The surface in question lay on ptpB, a low molecular weight protein-tyrosine-phosphatase from Urinicoccus. Built mostly of loops and helices, it mixed leucines and aromatic rings with polar and charged side chains.

Target sequence: MNILYICAGNTCRSPMAQYYSQGAFPGDNFRSRGLYGSGGPMSPGALEVLDQDGLDGRGHVSQTLQEEDLAWADWIVPMTRDIQDQLRGLGENKVFGFWDQGGSEIPDPYGGDGTIYQITYDLLKKNIHLMMETLEG

Starting minibinder, 63 residues: QPPPEELTDEELQRRFAAGPDPAVGAVLNARIIARYRRRIRAAGLDPDNITREEFRELRRRAQ

Every verdict on binding came from a predicted interface, so structures and outcomes alike were computed rather than measured. Each round applied script-chosen substitutions to the incumbent, the best design so far. The first incumbent, the starting design, could not be placed on the target with confidence.

## Round 1: Ile33

Isoleucine 33, in the binder's second helix, was changed to leucine; it had no established contacts. The predicted verdict for binding was impairment. The variant also lacked a reliable placement, so the cost of moving a methyl branch went unexplained.

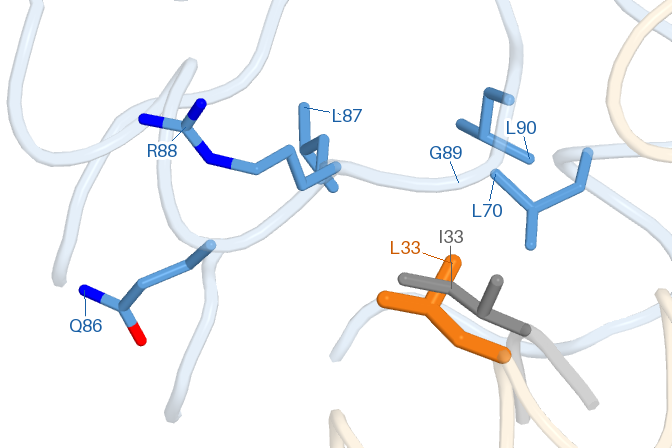
Isoleucine 33 (gray) to leucine (orange), with target Leu70 and Gln86 through Leu90 in blue. Each close-up shows one of several predicted models, with close polar atoms joined by dashes; some don't hold up in repeat predictions, and the text doesn't count them.

## Round 2: Ile32 and Arg39

Isoleucine 32 went to leucine and arginine 39 to isoleucine, both in helix 2 and without known partners. It seemed that the pair left predicted affinity lower. With the placement still uncertain, neither could be blamed individually.

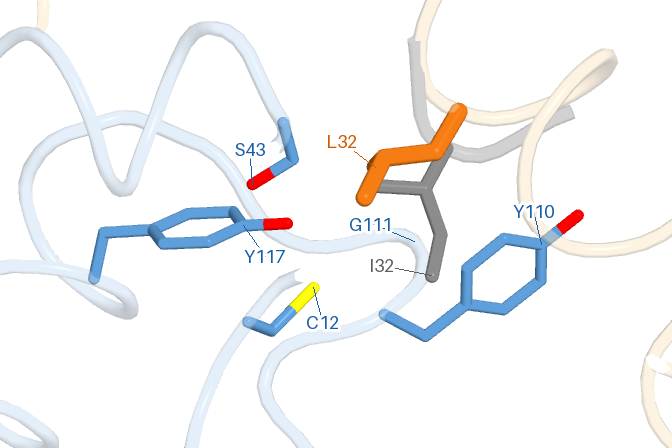
Isoleucine 32 to leucine, the old binder overlaid on the new pose, with target Cys12, Tyr110 and Tyr117.

## Round 3: Ile32 and Arg56

Isoleucine 32 to methionine was paired with arginine 56 to phenylalanine in helix 3, again with no contacts to go by. The prediction flagged a possible affinity loss. No dependable complex emerged to show why.

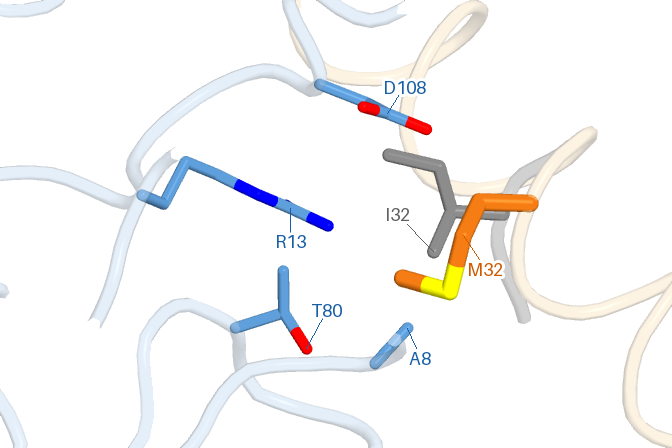
Isoleucine 32 to methionine, the old binder overlaid on the new pose, with target Arg13, Thr80 and Asp108.

## Round 4: Asn29 and Phe55

Asparagine 29 in helix 2 became leucine, and phenylalanine 55 in helix 3 became lysine; neither had a defined partner. The complex was expected to form about as readily as before. Its geometry remained unresolved, and the incumbent stayed.

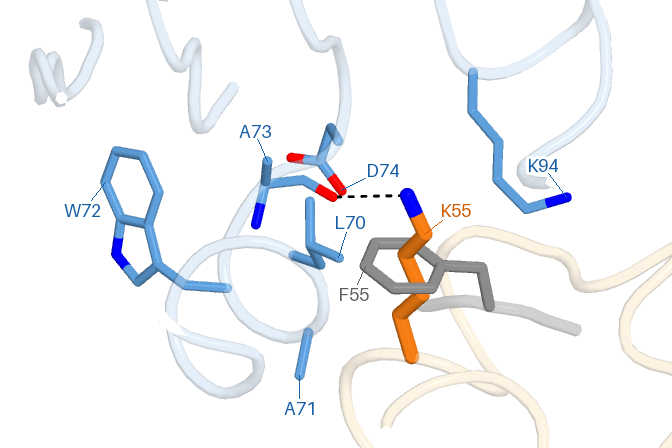
Phenylalanine 55 to lysine, with target Leu70, Asp74 and Lys94.

## Round 5: Arg59

Arginine 59 in helix 3, with no assignable contacts, was changed to tyrosine. The substitution compromised predicted affinity, and the model was too uncertain to suggest a cause.

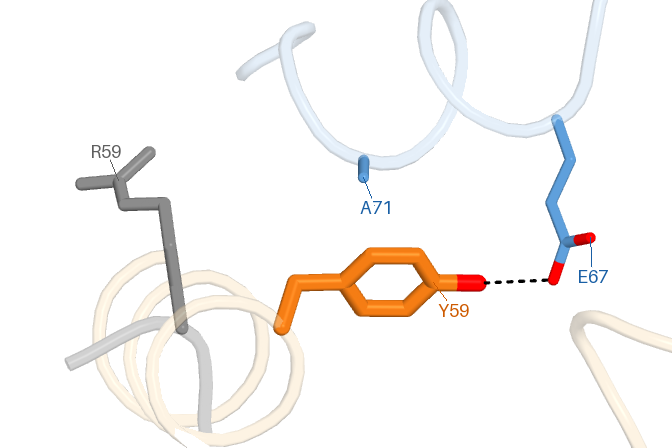
Arginine 59 to tyrosine, the old binder overlaid on the new pose, with target Glu67 and Ala71.

## Round 6: Val24 and Arg59

Valine 24 to alanine, in helix 2, accompanied arginine 59 to asparagine; neither old residue had known contacts. The computed verdict was improvement, and the variant became the incumbent.

The binder now had a credible placement. Its Asn59 rested against target Ala71 and hydrogen-bonded to that residue's backbone, a natural role for a short amide. Ala24 made no consistent contact, though alanine generally suits a helix better than valine. Either substitution, or both, could have been responsible.

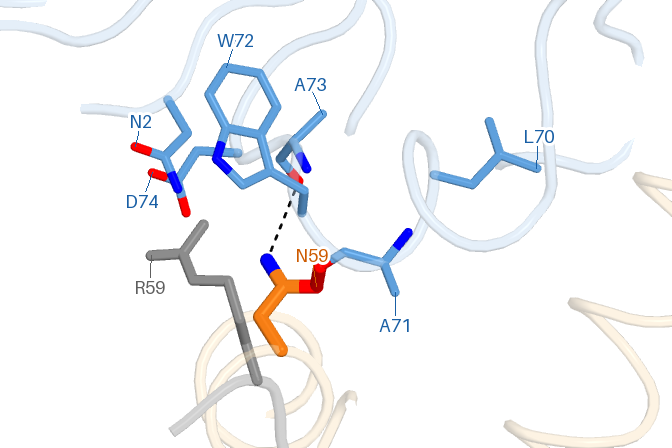
Arginine 59 to asparagine, with target Ala71, Trp72 and Asp74.

## Round 7: Phe55

Phenylalanine 55, which lay against target Lys94, was changed to glutamate. This appeared to leave modelled affinity higher, and it was carried forward.

Glu55 kept the packing and added a salt bridge to Lys94, so charge pairing probably helped. Elsewhere, binder Arg52 gained a hydrogen bond to the backbone of target Asp74, and binder Asn29 switched backbone partners from target Leu35 to Gln86.

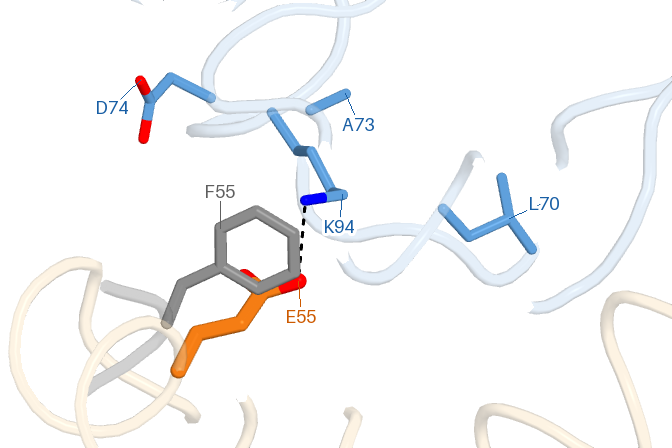
Phenylalanine 55 to glutamate, with target Asp74 and Lys94.

## Round 8: Phe16 and Asn59

Phenylalanine 16 in helix 1, which touched target Tyr36 and Thr64, became isoleucine, while asparagine 59, bonded to target Ala71, reverted to arginine. The complex was predicted to form about as readily, and the incumbent was retained.

Ile16 touched only target Tyr36. Binder Gln13 lost its hydrogen bonds to target Gly37 and Thr64, and binder Asn29 returned to target Leu35. Arg59, however, bonded to the backbones of target Ala71 and Trp72, leaned on Trp72 and formed a salt bridge with Asp74. Gains there may have offset losses around helix 1.

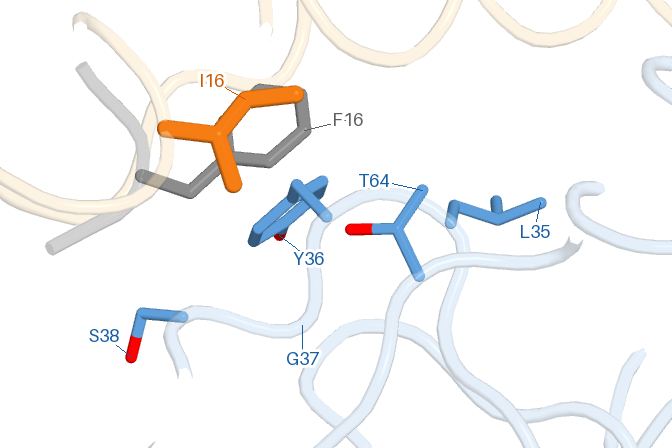
Phenylalanine 16 to isoleucine, with target Tyr36, Gly37 and Thr64.

## Round 9: Phe16

Phenylalanine 16, spanning target Tyr36 and Thr64, was changed to threonine alone. The prediction flagged a large affinity loss. Thr16 reached only Tyr36, binder Gln13 again lost both hydrogen bonds, and binder Asn29 released target Gln86. A small polar side chain apparently could not fill the ring's space.

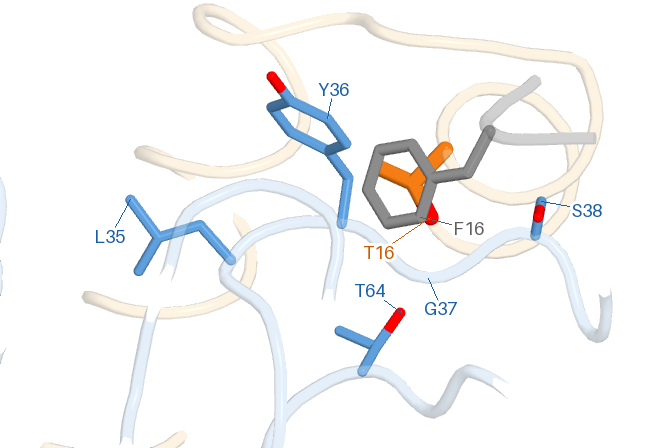
Phenylalanine 16 to threonine, with target Tyr36, Gly37 and Thr64.

## Round 10: Phe16

Phenylalanine 16, with the same two partners, next went to leucine. The substitution weakened predicted affinity.

Leu16 kept target Tyr36 but missed Thr64, and the Gln13 bonds disappeared. Binder Asn29 shifted to target Leu35, and the binder's own Tyr36 picked up target Lys94. Hydrophobicity alone seemed insufficient without the ring's reach.

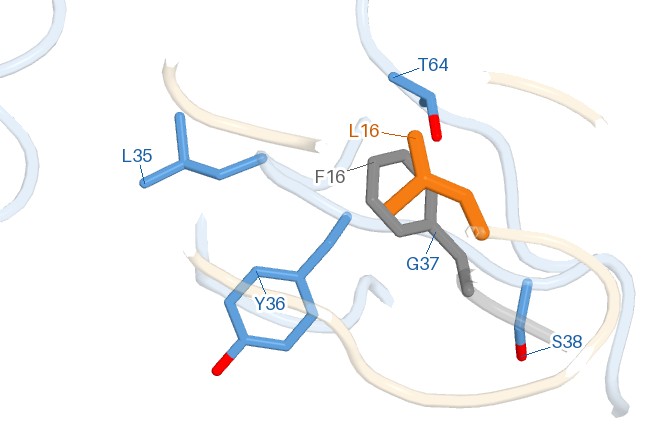
Phenylalanine 16 to leucine, with target Leu35, Tyr36 and Thr64.

## Round 11: Asn59

Asparagine 59, which touched and hydrogen-bonded to target Ala71, became leucine. The predicted verdict was essentially no change, and asparagine stayed.

Leu59 kept the packing without the hydrogen bond, suggesting that bond was dispensable. Binder Arg52 may have compensated, leaving target Asp74, Trp75 and Asn93 for the backbones of Ala71, Trp72 and Ala73.

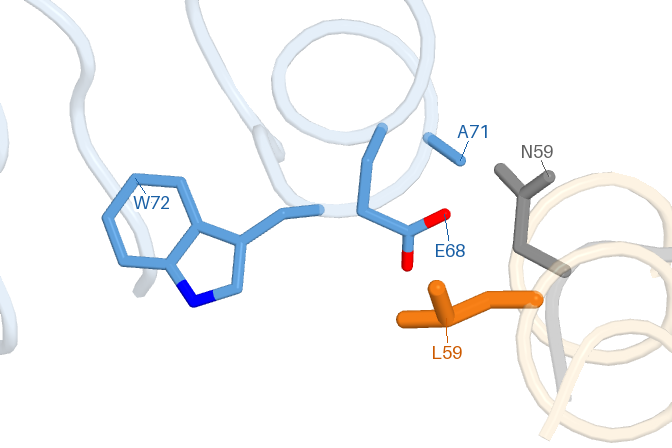
Asparagine 59 to leucine, with target Glu68, Ala71 and Trp72.

## Round 12: Ala26

Alanine 26 in helix 2, which just grazed target Gln86, was changed to glutamate. It seemed to leave computed affinity far lower. The binder could no longer be placed reliably, perhaps because a long, charged side chain did not fit so near the target.

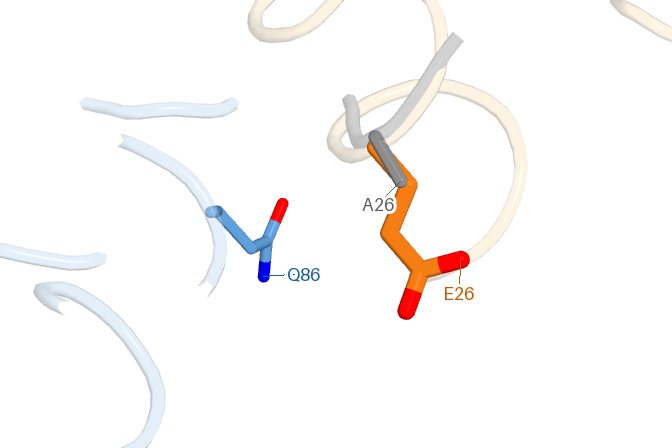
Alanine 26 to glutamate, the variant overlaid on the earlier pose, with target Gln86.

## Round 13: Asn29

Asparagine 29, which touched target Leu35 and bonded to the backbone of Gln86, went to valine. The prediction flagged a possible affinity gain, and this design became the incumbent.

Val29 gave up the hydrogen bond and nestled against both Leu35 and Leu65 of the target. Those leucines probably suited a compact nonpolar group better than an amide whose partner had kept changing.

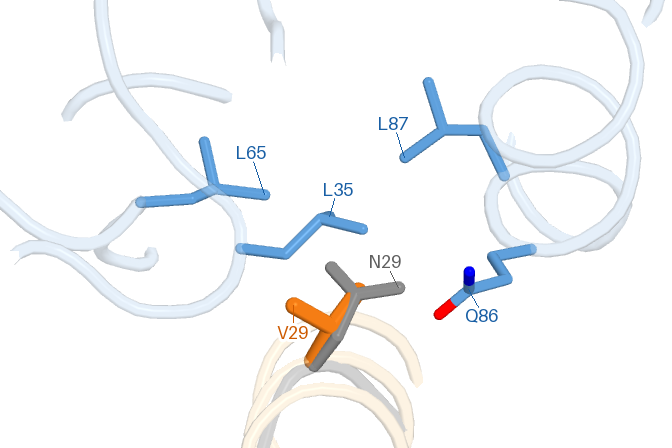
Asparagine 29 to valine, with target Leu35, Leu65 and Gln86.

## Round 14: Ile32

Isoleucine 32, seated against target Gln66, Glu67 and Leu70, became lysine. The complex was expected to form far less readily.

Lys32 turned up elsewhere, beside target Ile116 and Ile119, and binder Tyr36 lost target Glu67. Despite that nearby acid, the original site apparently needed nonpolar packing more than a positive charge.

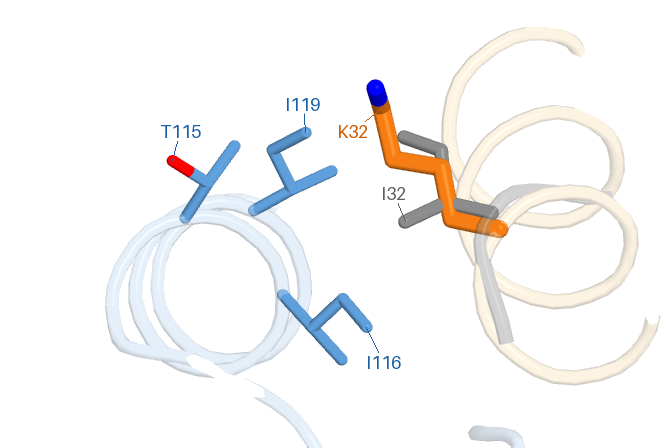
Isoleucine 32 to lysine, the old binder overlaid on the new pose, with target Thr115, Ile116 and Ile119.

## Round 15: Gln13 and Pro20

Glutamine 13 in helix 1, bonded to target Thr64 and the Gly37 backbone, went to asparagine. Proline 20, a loop residue resting on target Tyr36, went to glutamate. Together they severely compromised predicted affinity.

No trustworthy placement remained. A shorter amide might have fallen short of its partners, and glutamate lacked proline's ring, but the effects could not be separated.

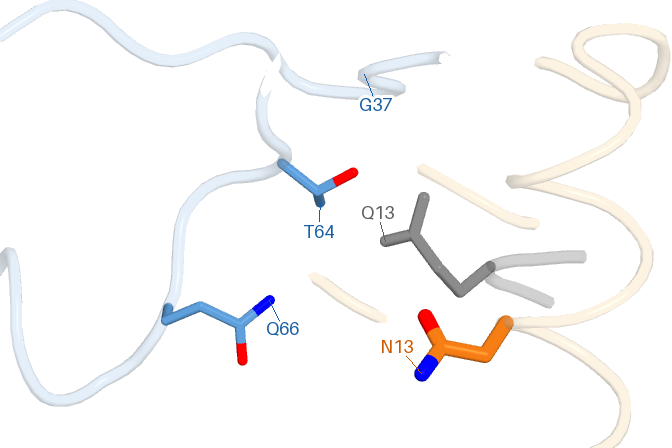
Glutamine 13 to asparagine, with target Gly37, Thr64 and Gln66.

## Round 16: Pro20

Proline 20, against target Tyr36, was changed to leucine by itself. The computed verdict was severe impairment, and the placement again became uncertain. Since leucine is also nonpolar, proline's shape or its stiffening of the loop probably mattered.

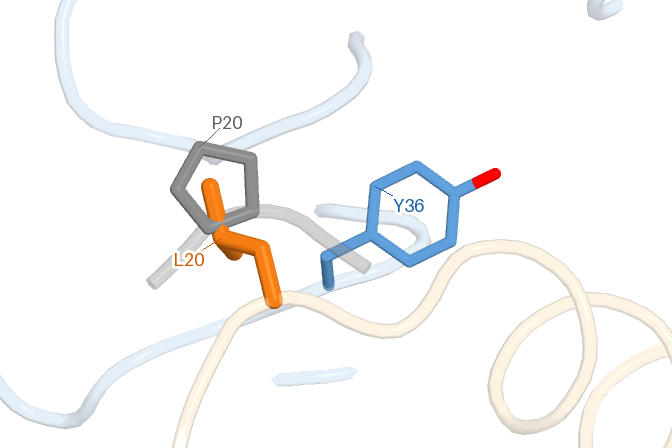
Proline 20 to leucine, with target Tyr36.

## Round 17: Arg39

Arginine 39 in helix 2, which only brushed target Glu67 and Ala71, became methionine. This appeared to leave predicted affinity about where it was, and it was not adopted.

Met39 had no lasting contact, while binder Arg35 replaced binder Tyr36 in packing against target Glu67. Position 39 looked peripheral.

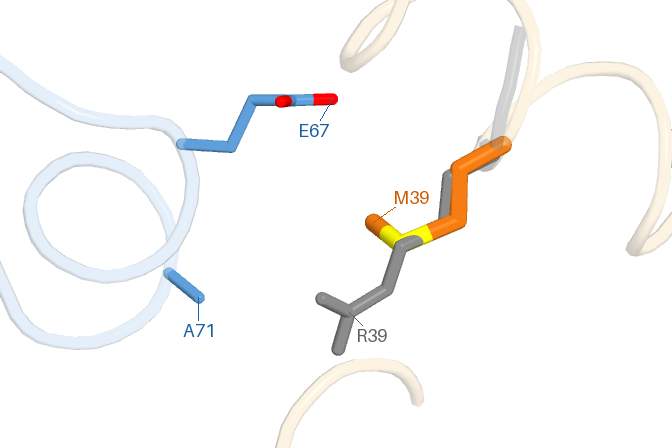
Arginine 39 to methionine, with target Glu67 and Ala71.

## Round 18: Ile32

Isoleucine 32, in contact with target Gln66, Glu67 and Leu70, was changed to tyrosine. A large loss of modelled affinity was flagged. No convincing complex remained; the bulky, hydroxyl-bearing ring may have been a poor fit against the target helix.

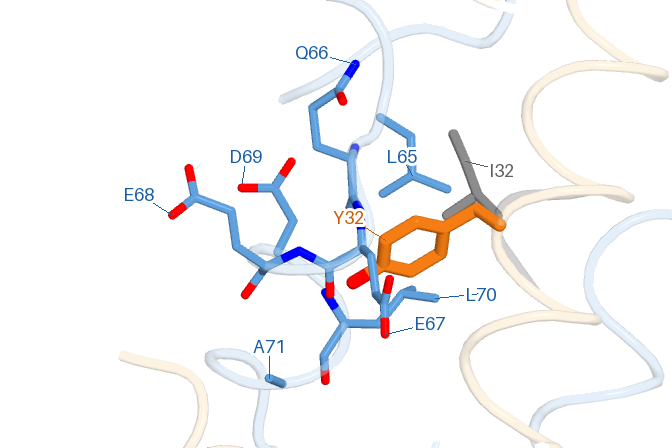
Isoleucine 32 to tyrosine, the variant overlaid on the earlier pose, with target Gln66, Glu67 and Leu70.

## Round 19: Phe16 and Ala17

In helix 1, phenylalanine 16, on target Tyr36 and Thr64, went to asparagine, and alanine 17, skimming target Ser38, went to glutamine. The complex was predicted to form much less readily.

Asn16 kept only Tyr36, while Gln17 still scarcely met Ser38. Earlier rounds pointed to the missing ring, although Gln17 was never tested alone.

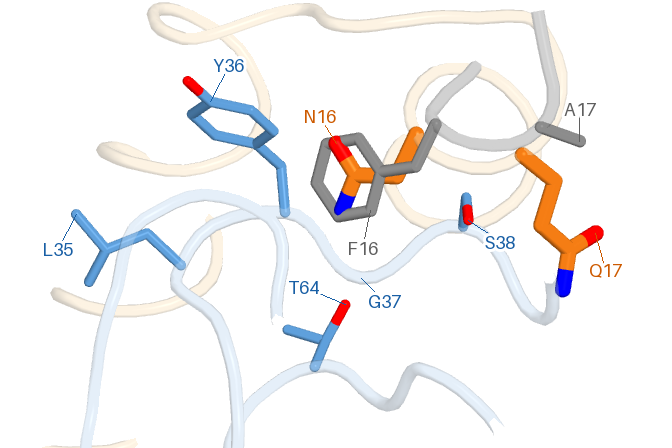
Phenylalanine 16 to asparagine and alanine 17 to glutamine, with target Tyr36, Ser38 and Thr64.

## The resulting design

The best design came from round 13 and was predicted to bind far better than the start. It carried valine 24 to alanine, asparagine 29 to valine, phenylalanine 55 to glutamate and arginine 59 to asparagine.

Final sequence: QPPPEELTDEELQRRFAAGPDPAAGAVLVARIIARYRRRIRAAGLDPDNITREEERELNRRAQ

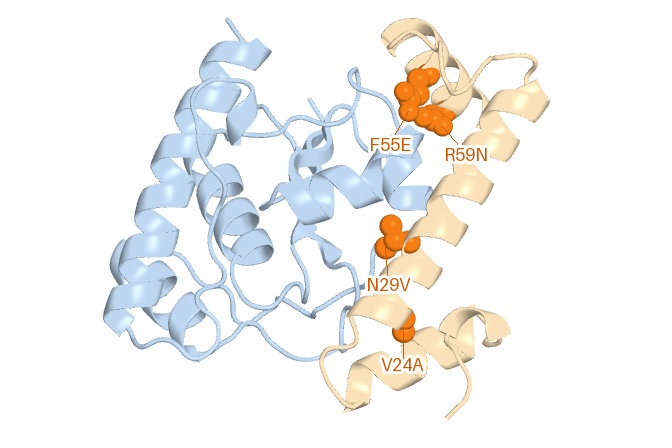
The final complex, with the target pale blue, the binder pale orange and side chains that differ from the start as orange spheres.

## What the predictions favored

The predictions favored compact nonpolar side chains along helix 2: Val29 against target Leu35 and Leu65, Ile32 against target Gln66, Glu67 and Leu70, and Ile33 against target Leu87, Gly89 and Leu90. Binder Tyr36 extended this patch, Arg35 paired with target Glu67, and Arg37 bonded to the target's Gly89 backbone, though those three were never varied.

Around target Tyr36, they favored rings, with phenylalanine at binder position 16 and proline at 20, joined by the untested Pro22. Binder Gln13 supplied hydrogen bonds to target Gly37 and Thr64.

Helix 3 offered a more polar face, with an acid preferred over phenylalanine at position 55, opposite target Lys94. Binder Arg52 engaged the backbones of target Asp74 and Asn93, and binder Arg56 paired with the Asp74 side chain. Binder positions 39 and 59 tolerated some variation.

The predictions argued against smaller side chains at binder position 16, replacing Pro20, glutamate at 26, and a positive charge or bulky ring at 32.